Refining a minibinder against ribose-5-phosphate isomerase B

The target is bacterial ribose-5-phosphate isomerase B: MHISLVIGADHRGYELKEFLKKQTQFSLITVSWIDVGAPTSERSDYPVFAVAAVHEMQQQQAHGGVLLCGTAVGMAITANRFAGIYAAVVWKPEIARLAKEDDNANMIALPADYLTQAQTFECVREWLSAQFKEGRYKKRIELIDAIK

The starting binder is: MDEYKKEFYKLMEEVKKNASKLSNFSKEKLKKLYEKFMKLYKKVDKTLSEEEIKEYRRVHAWFIALSIILQ

Predicted complex (target, then binder):
Amino acid sequence: MHISLVIGADHRGYELKEFLKKQTQFSLITVSWIDVGAPTSERSDYPVFAVAAVHEMQQQQAHGGVLLCGTAVGMAITANRFAGIYAAVVWKPEIARLAKEDDNANMIALPADYLTQAQTFECVREWLSAQFKEGRYKKRIELIDAIK
Amino acid sequence: MDEYKKEFYKLMEEVKKNASKLSNFSKEKLKKLYEKFMKLYKKVDKTLSEEEIKEYRRVHAWFIALSIILQ
């Protein structure tokens, strides 16, 4: 199966972003990466890259997204300001799987200060390999979508 | 490479060099940069390779993001 993912990071997530871009095979899933920056490891403001990533998803250029900053929290806060985005802070592979299974996360935010390259790869793999459970979990997403 | 394509690359490199600081630019400066960027793009778009188009899209997405943030 082939999918397109957008990826964005600030300076603290830059190296893990560049690492992930070299990874094109996650289990049975082949990924094409759309890199929205940052373009260097110089200090930068993560909201620019979070909003750029959301834009690529809204333009249907990407099926999902990966955002990286120091703690991931600001990336998730920014992305979740936009309707149709369900960004989850994910700090280990089990949480990545559950974010998809329970909450249908279409973006994950990874805390670059707390993850190794291997842990980061595993989080993306688990998120991509999981399927949304639907049922009562879908009803909870519908309640979220009803918030104006 | 013609004058417009050289000028387009110069502008793209300037924006990329300042990518970490774009949120510090005034709305007026960003608007002027975006207008210049799009004017040059329209003159050279048919000459761009697939890789150059990807770079254009990334820079363009930054301008869009900033317009949303700073509105």

Every structure and binding effect described here comes from prediction, with nothing measured.

1. The predicted effect of W62T on affinity is severely detrimental. The binder's Trp62, in helix 3, hydrogen-bonds to the backbone of the target's Val36 and rests against Pro39 and Phe49. With threonine, the binder cannot be placed reliably. The small side chain probably lacks both the reach for that bond and the broad face needed to cover those rings.

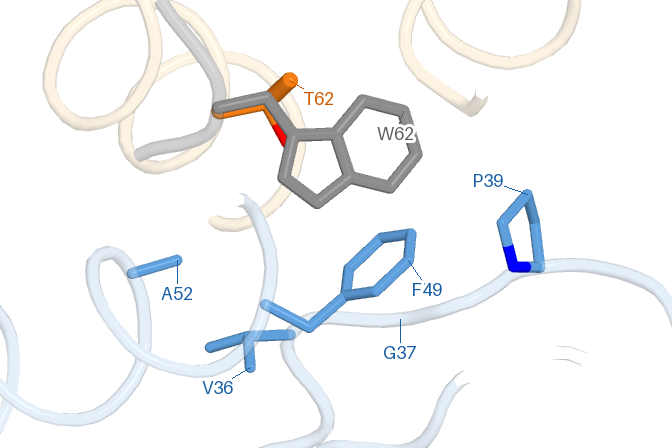
W62T, with the old side chain in gray, the new one in orange and target residues, including Val36, Pro39 and Phe49, in blue. Dashes in these pictures mark polar contacts in a single prediction; the text goes by what most predictions agree on, which may be fewer bonds.

2. The A19Y mutant, set against the best design so far, is a weaker predicted binder. Ala19, in the binder's helix 1, touches the target's Pro39, while tyrosine meets Phe49 instead. In the following loop, Ser20 loses the target's Glu42 and Ser23 its hydrogen bond to Asp45, suggesting that the ring displaces this stretch.

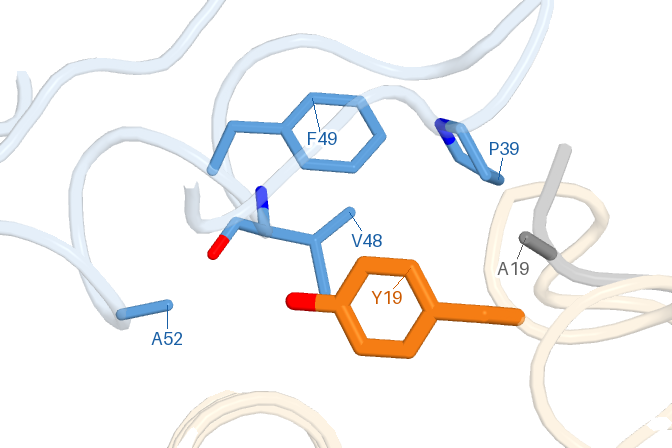
A19Y beside the target's Pro39, Val48 and Phe49.

3. Combining A19Y with A65Y greatly weakens the predicted interaction, and no dependable binding arrangement emerges. The binder's Ala65, in helix 3, normally nestles among the target's Val48, Val51 and Ala52. Since A19Y alone costs less, the extra damage plausibly comes from forcing a ring into a methyl-sized space.

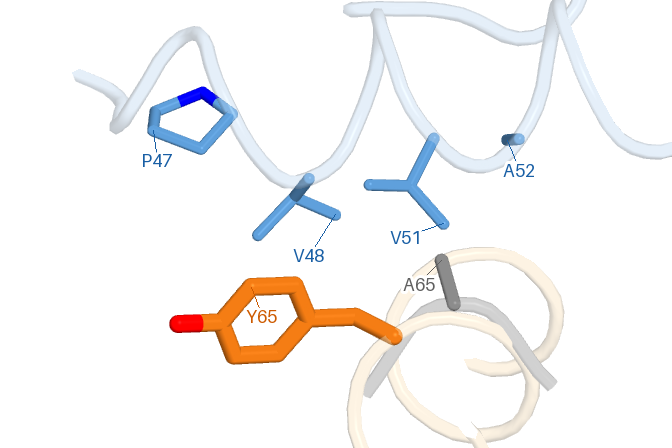
A65Y among the target's Pro47, Val48, Val51 and Ala52.

4. The next replacement is S23I, and the computed outcome is a decline in binding. Serine in this binder loop hydrogen-bonds to the target's Asp45, whereas isoleucine has no hydroxyl and only grazes it. The binder's Arg58 also ends up near the target's like-charged Lys21. Losing a polar partner for the aspartate may be part of the cost.

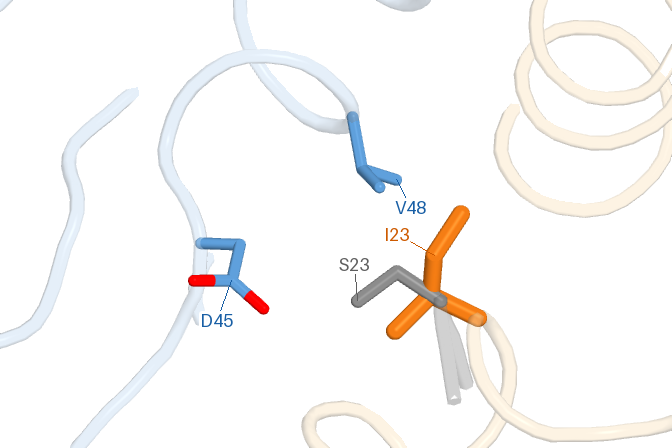
S23I near the target's Asp45 and Val48.

5. Carrying S20G, the binder outperforms the best design so far in predicted binding. Ser20 lies against the target's Glu42 and Ser44, while glycine makes a backbone-to-backbone hydrogen bond with Asp45. The binder's Leu22 now bonds to Asp45 through its own backbone, as Ser23 lets go. Binder Lys21 gains a salt bridge to target Glu42, and Lys16 replaces Ala19 against target Pro39. Glycine's flexibility probably lets the loop settle into this new fit, and S20G is carried forward.

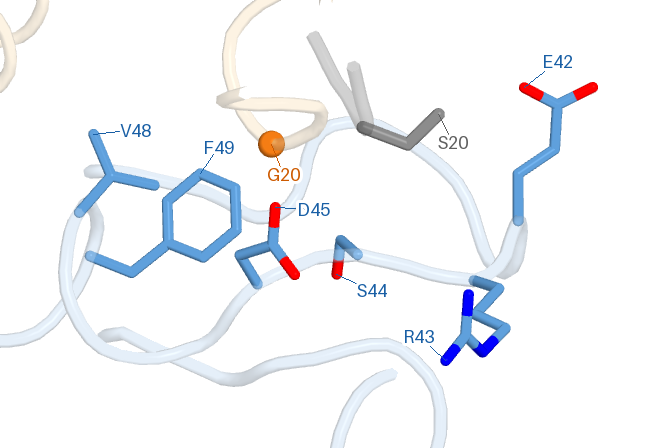
S20G alongside the target's Glu42, Ser44 and Asp45.

6. With K16W, predicted binding suffers. At this position in the binder's helix 1, both lysine and tryptophan lean on the target's Pro39, so the ring finds no new partner. Meanwhile, the salt bridge from binder Arg58 to target Asp35 disappears, perhaps because the added bulk shifts the binder.

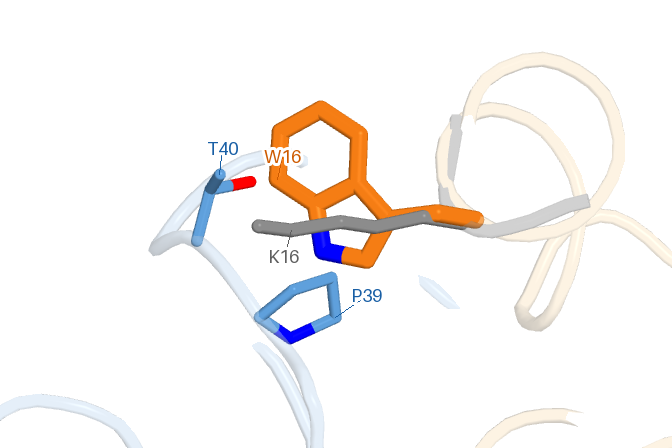
K16W next to the target's Pro39 and Thr40.

7. The modelled effect of A19P on affinity is strongly detrimental. The binder's Ala19 now only brushes the target's Val48, and proline reaches Pro39 and Phe49. However, binder Lys16 leaves Pro39, and Leu22 loses its hold on Asp45, hydrogen bond included. Proline's rigid backbone likely distorts the passage from helix into loop.

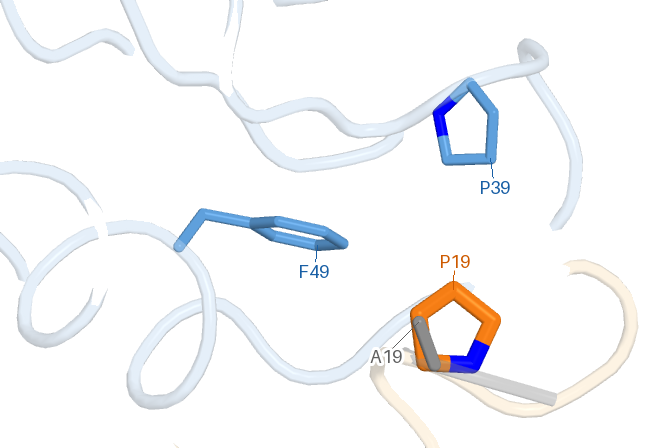
A19P facing the target's Pro39 and Phe49.

8. The L66V mutant is predicted to bind far more weakly than the best design so far. Both side chains touch the target's Val48 from helix 3, but with valine the binder's Leu22 loses its bond to Asp45 and Trp62 slips off Pro39. The shorter, beta-branched residue may support the surrounding interface less well.

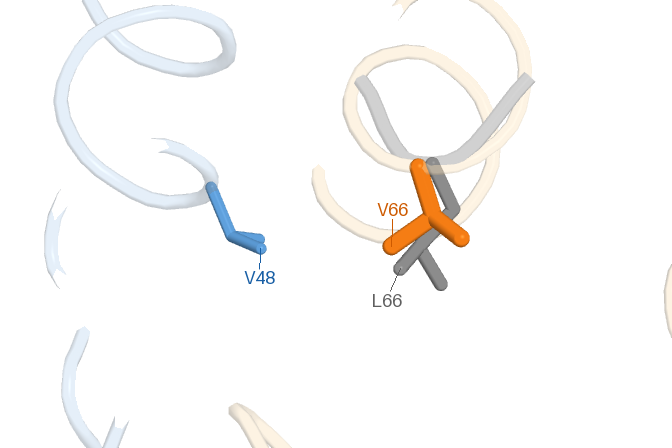
L66V against the target's Val48.

9. R58W sharply weakens the computed interaction. Arg58, in the binder's helix 3, forms a salt bridge with the target's Asp35 and lies along Val36. Tryptophan contacts Val36 and Pro39 but has no charge to offer. It also appears to crowd out the binder's Trp62, which loses Pro39 and its Val36 hydrogen bond and meets Val48 instead.

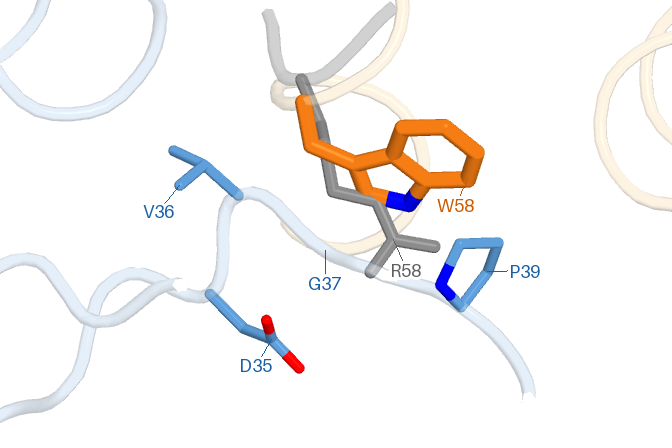
R58W by the target's Asp35, Val36 and Pro39.

10. R58N and A61W go in together, and the predicted outcome is a steep decline, with no trustworthy placement of the binder. Asparagine cannot reproduce the salt bridge to the target's Asp35. Tryptophan adds bulk to helix 3 where the binder's Ala61 just skims the target's Ala52, His55 and Glu56. Either replacement could be responsible.

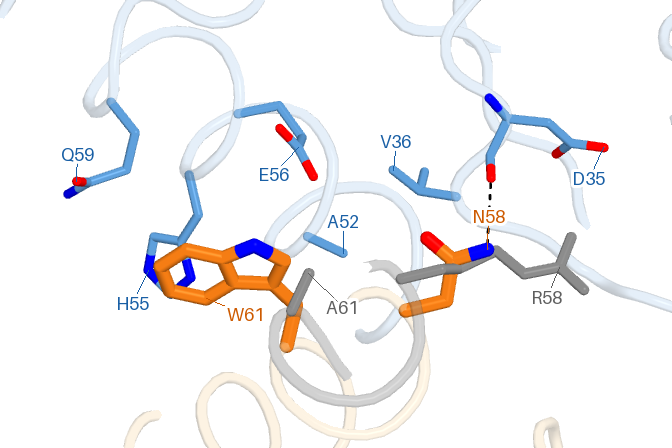
A61W and R58N near the target's Asp35, Val36, Ala52, His55 and Glu56.

11. With R57Y, the binder falls far short of the best design so far in predicted binding. Arg57, in helix 3, has only glancing contact with the target's Glu56 and Gln61, and tyrosine has no stable partner. The neighboring Arg58 loses its salt bridge to target Asp35, which may contribute, though the contacts do not show why it breaks.

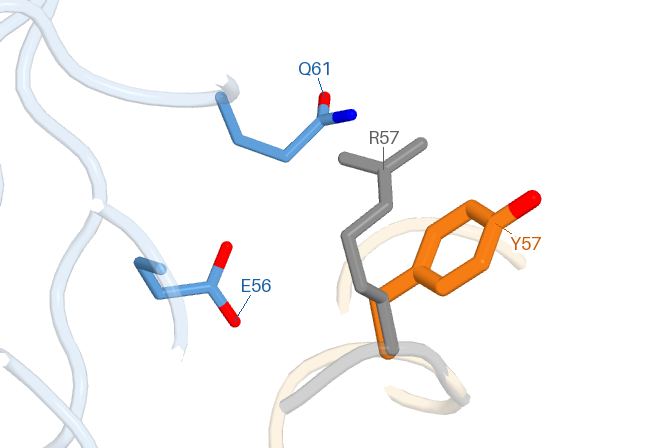
R57Y near the target's Glu56 and Gln61.

12. For I64E, modelled binding suffers. Isoleucine and glutamate both sit against the target's His55 from helix 3, while the distant salt bridge from binder Lys21 to target Glu42 is lost. One possibility is that the histidine ring is better covered by a nonpolar side chain than by a charged one.

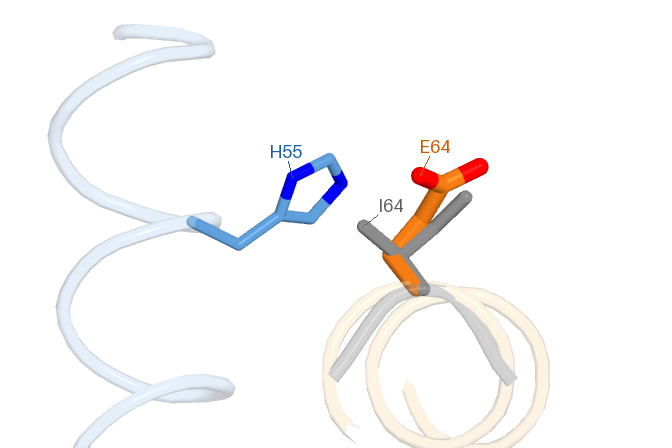
I64E beside the target's His55.

13. The expected effect of L22A on affinity is beneficial. The binder's loop keeps its backbone hydrogen bond to the target's Asp45 but gives up leucine's side-chain contact there. The Lys21 salt bridge to target Glu42 and the Leu66 contact with target Val48 also go. These losses do not explain the gain, although a smaller residue may let the loop sit more comfortably. L22A is kept.

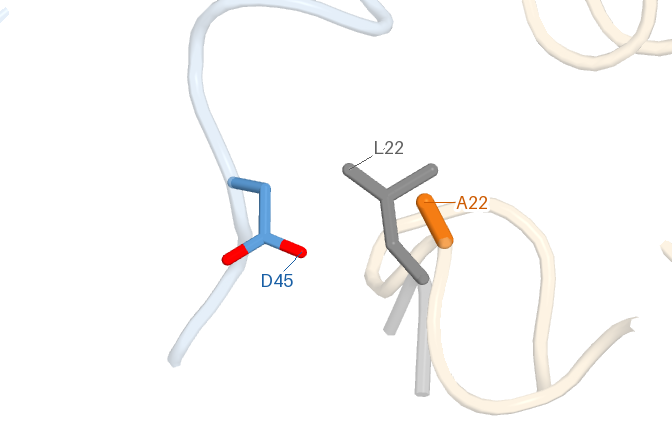
L22A at the target's Asp45.

14. The mutant with A19I and A22V, compared with the best design so far, is a stronger predicted binder. Where the binder's Ala19 hardly reaches the target's Val48, isoleucine spans Pro39, Val48 and Phe49. Val22 keeps the backbone bond to Asp45 and adds side-chain contact. Binder Leu66 regains Val48, while Trp62 leaves Phe49. Moderate nonpolar bulk seems to fill the space well, but neither replacement can be credited alone. Both are carried forward.

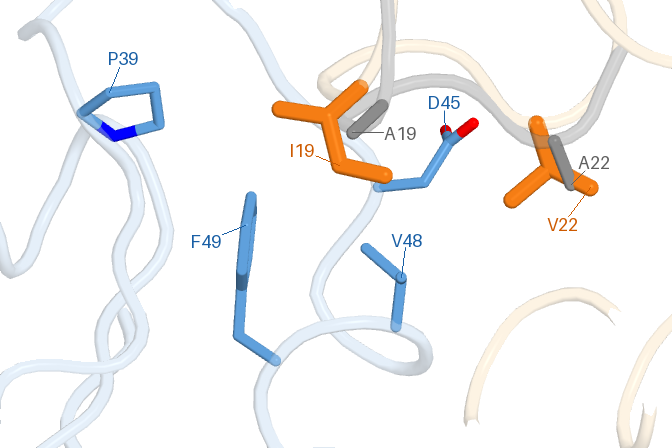
A19I and A22V with the target's Pro39, Asp45, Val48 and Phe49.

15. Pairing R57E with A65I weakens the predicted interaction drastically, leaving the binder's position uncertain. Glutamate puts a negative charge near the target's Glu56, and isoleucine enlarges the side chain tucked among Val48, Val51 and Ala52. Repulsion and crowding are both plausible, and this mutant cannot separate them.

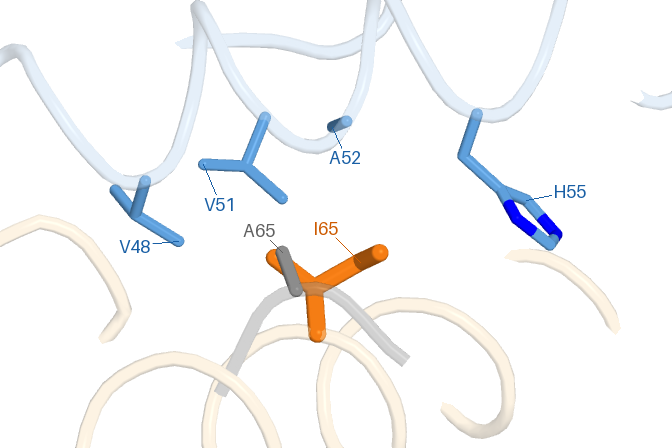
A65I among the target's Val48, Val51, Ala52 and His55.

16. The binder receives V22F, and the outcome for predicted binding is a decline. The backbone hydrogen bond to the target's Asp45 survives, but phenylalanine loses the side-chain contact that valine makes. Together with the gain from shortening leucine, this suggests that the loop position prefers a compact residue.

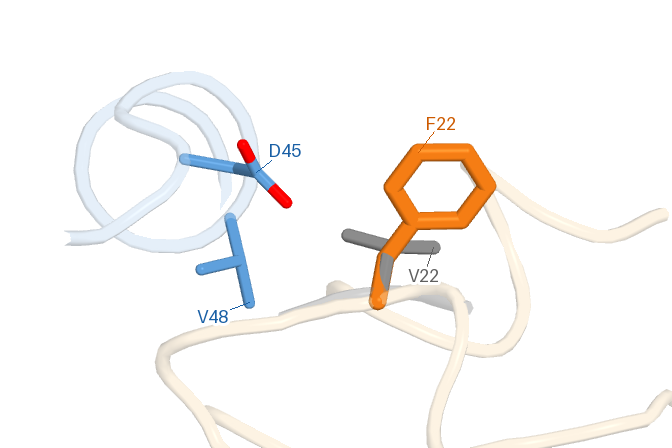
V22F near the target's Asp45 and Val48.

17. Carrying L33E, the binder roughly matches the best design so far in computed binding. The position lies in helix 2, and neither side chain makes lasting contact with the target, which probably explains the tolerance. The binder's Lys21 comes near the target's like-charged Arg43 at no evident cost. The replacement is not kept.

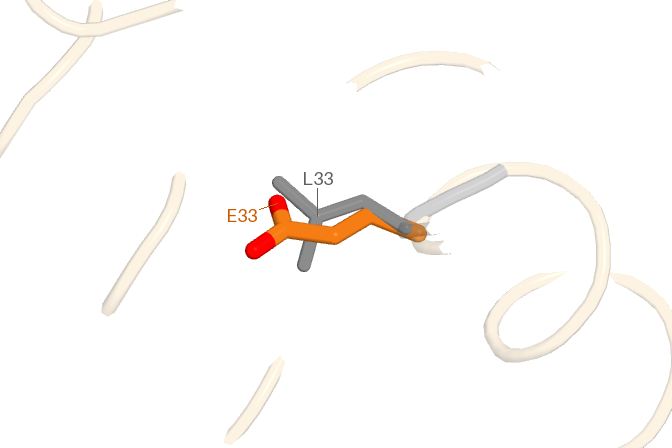
L33E, with no target residue close enough to be drawn.

18. With A65V, predicted binding suffers badly. Valine touches the same target residues as alanine: Val48, Val51 and Ala52. Yet the binder's Arg58 switches its salt bridge from Asp35 to Glu56, Lys16 leaves Pro39, and Leu66 leaves Val48. Even this modest enlargement seems to push helix 3 out of place, in keeping with the mutants carrying tyrosine or isoleucine here.

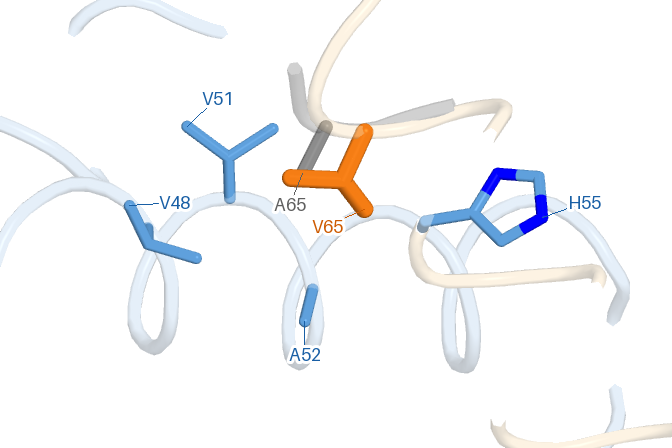
A65V among the target's Val48, Val51, Ala52 and His55.

19. The predicted effect of R58D on affinity is heavily detrimental. The binder loses both the salt bridge to the target's Asp35 and the contact with Val36, and the new aspartate only skirts the like-charged Asp35. As with tryptophan and asparagine, the likely problem is the absence of a long, positively charged side chain.

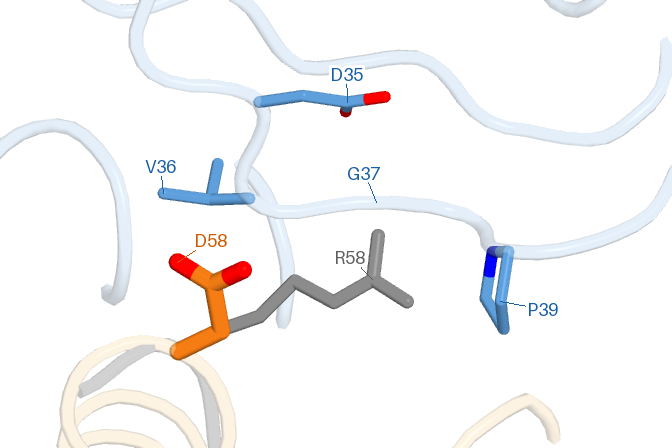
R58D opposite the target's Asp35 and Val36.

The best design overall is mutant 14, which differs from the start by A19I, S20G and L22V. It is predicted to bind far better than the starting design, with a confidently modelled interface.

Its sequence is: MDEYKKEFYKLMEEVKKNIGKVSNFSKEKLKKLYEKFMKLYKKVDKTLSEEEIKEYRRVHAWFIALSIILQ

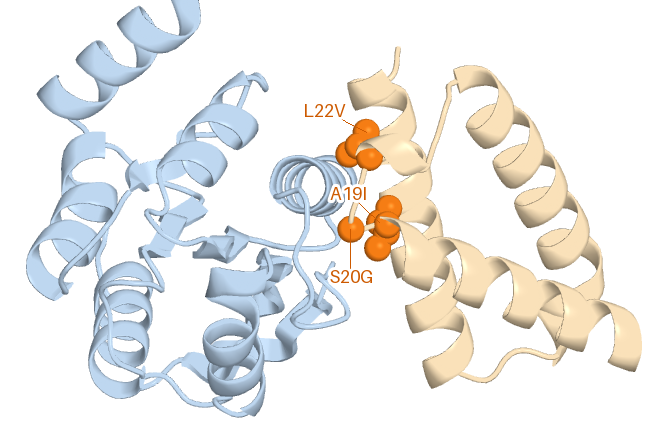
The final complex, with the target in pale blue, the binder in pale orange and side chains that differ from the start as orange spheres.

The predictions favor a binder whose helix 3 combines polar anchors with a close nonpolar fit. Position 58 wants arginine to pair with the target's Asp35, and position 62 wants tryptophan to bond to the Val36 backbone and cover Pro39. Position 65 does best as alanine against Val48, Val51 and Ala52. Around it, the binder's Ile64 meets His55 and Leu66 meets Val48. Its Ile68 and Ile69, never varied here, cover the target's Pro47, Val48, Val51 and Phe82 between them.

In helix 1 and the following loop, the predictions favor Lys16 against the target's Pro39, glycine at 20, and isoleucine at 19 together with a compact valine at 22. This arrangement covers the target's nonpolar Pro39, Val48 and Phe49 while the binder's backbone hydrogen-bonds to Asp45.

The modelled results argue against aromatic rings at binder positions 16, 19, 22 and 57, proline at 19, isoleucine at 23, glutamate at 64 and valine at 66. They also weigh heavily against enlarging Ala65 or giving up Arg58 or Trp62. A new contact is of little predicted value when it dislodges the bonds to the target's Asp35, Val36 or Asp45.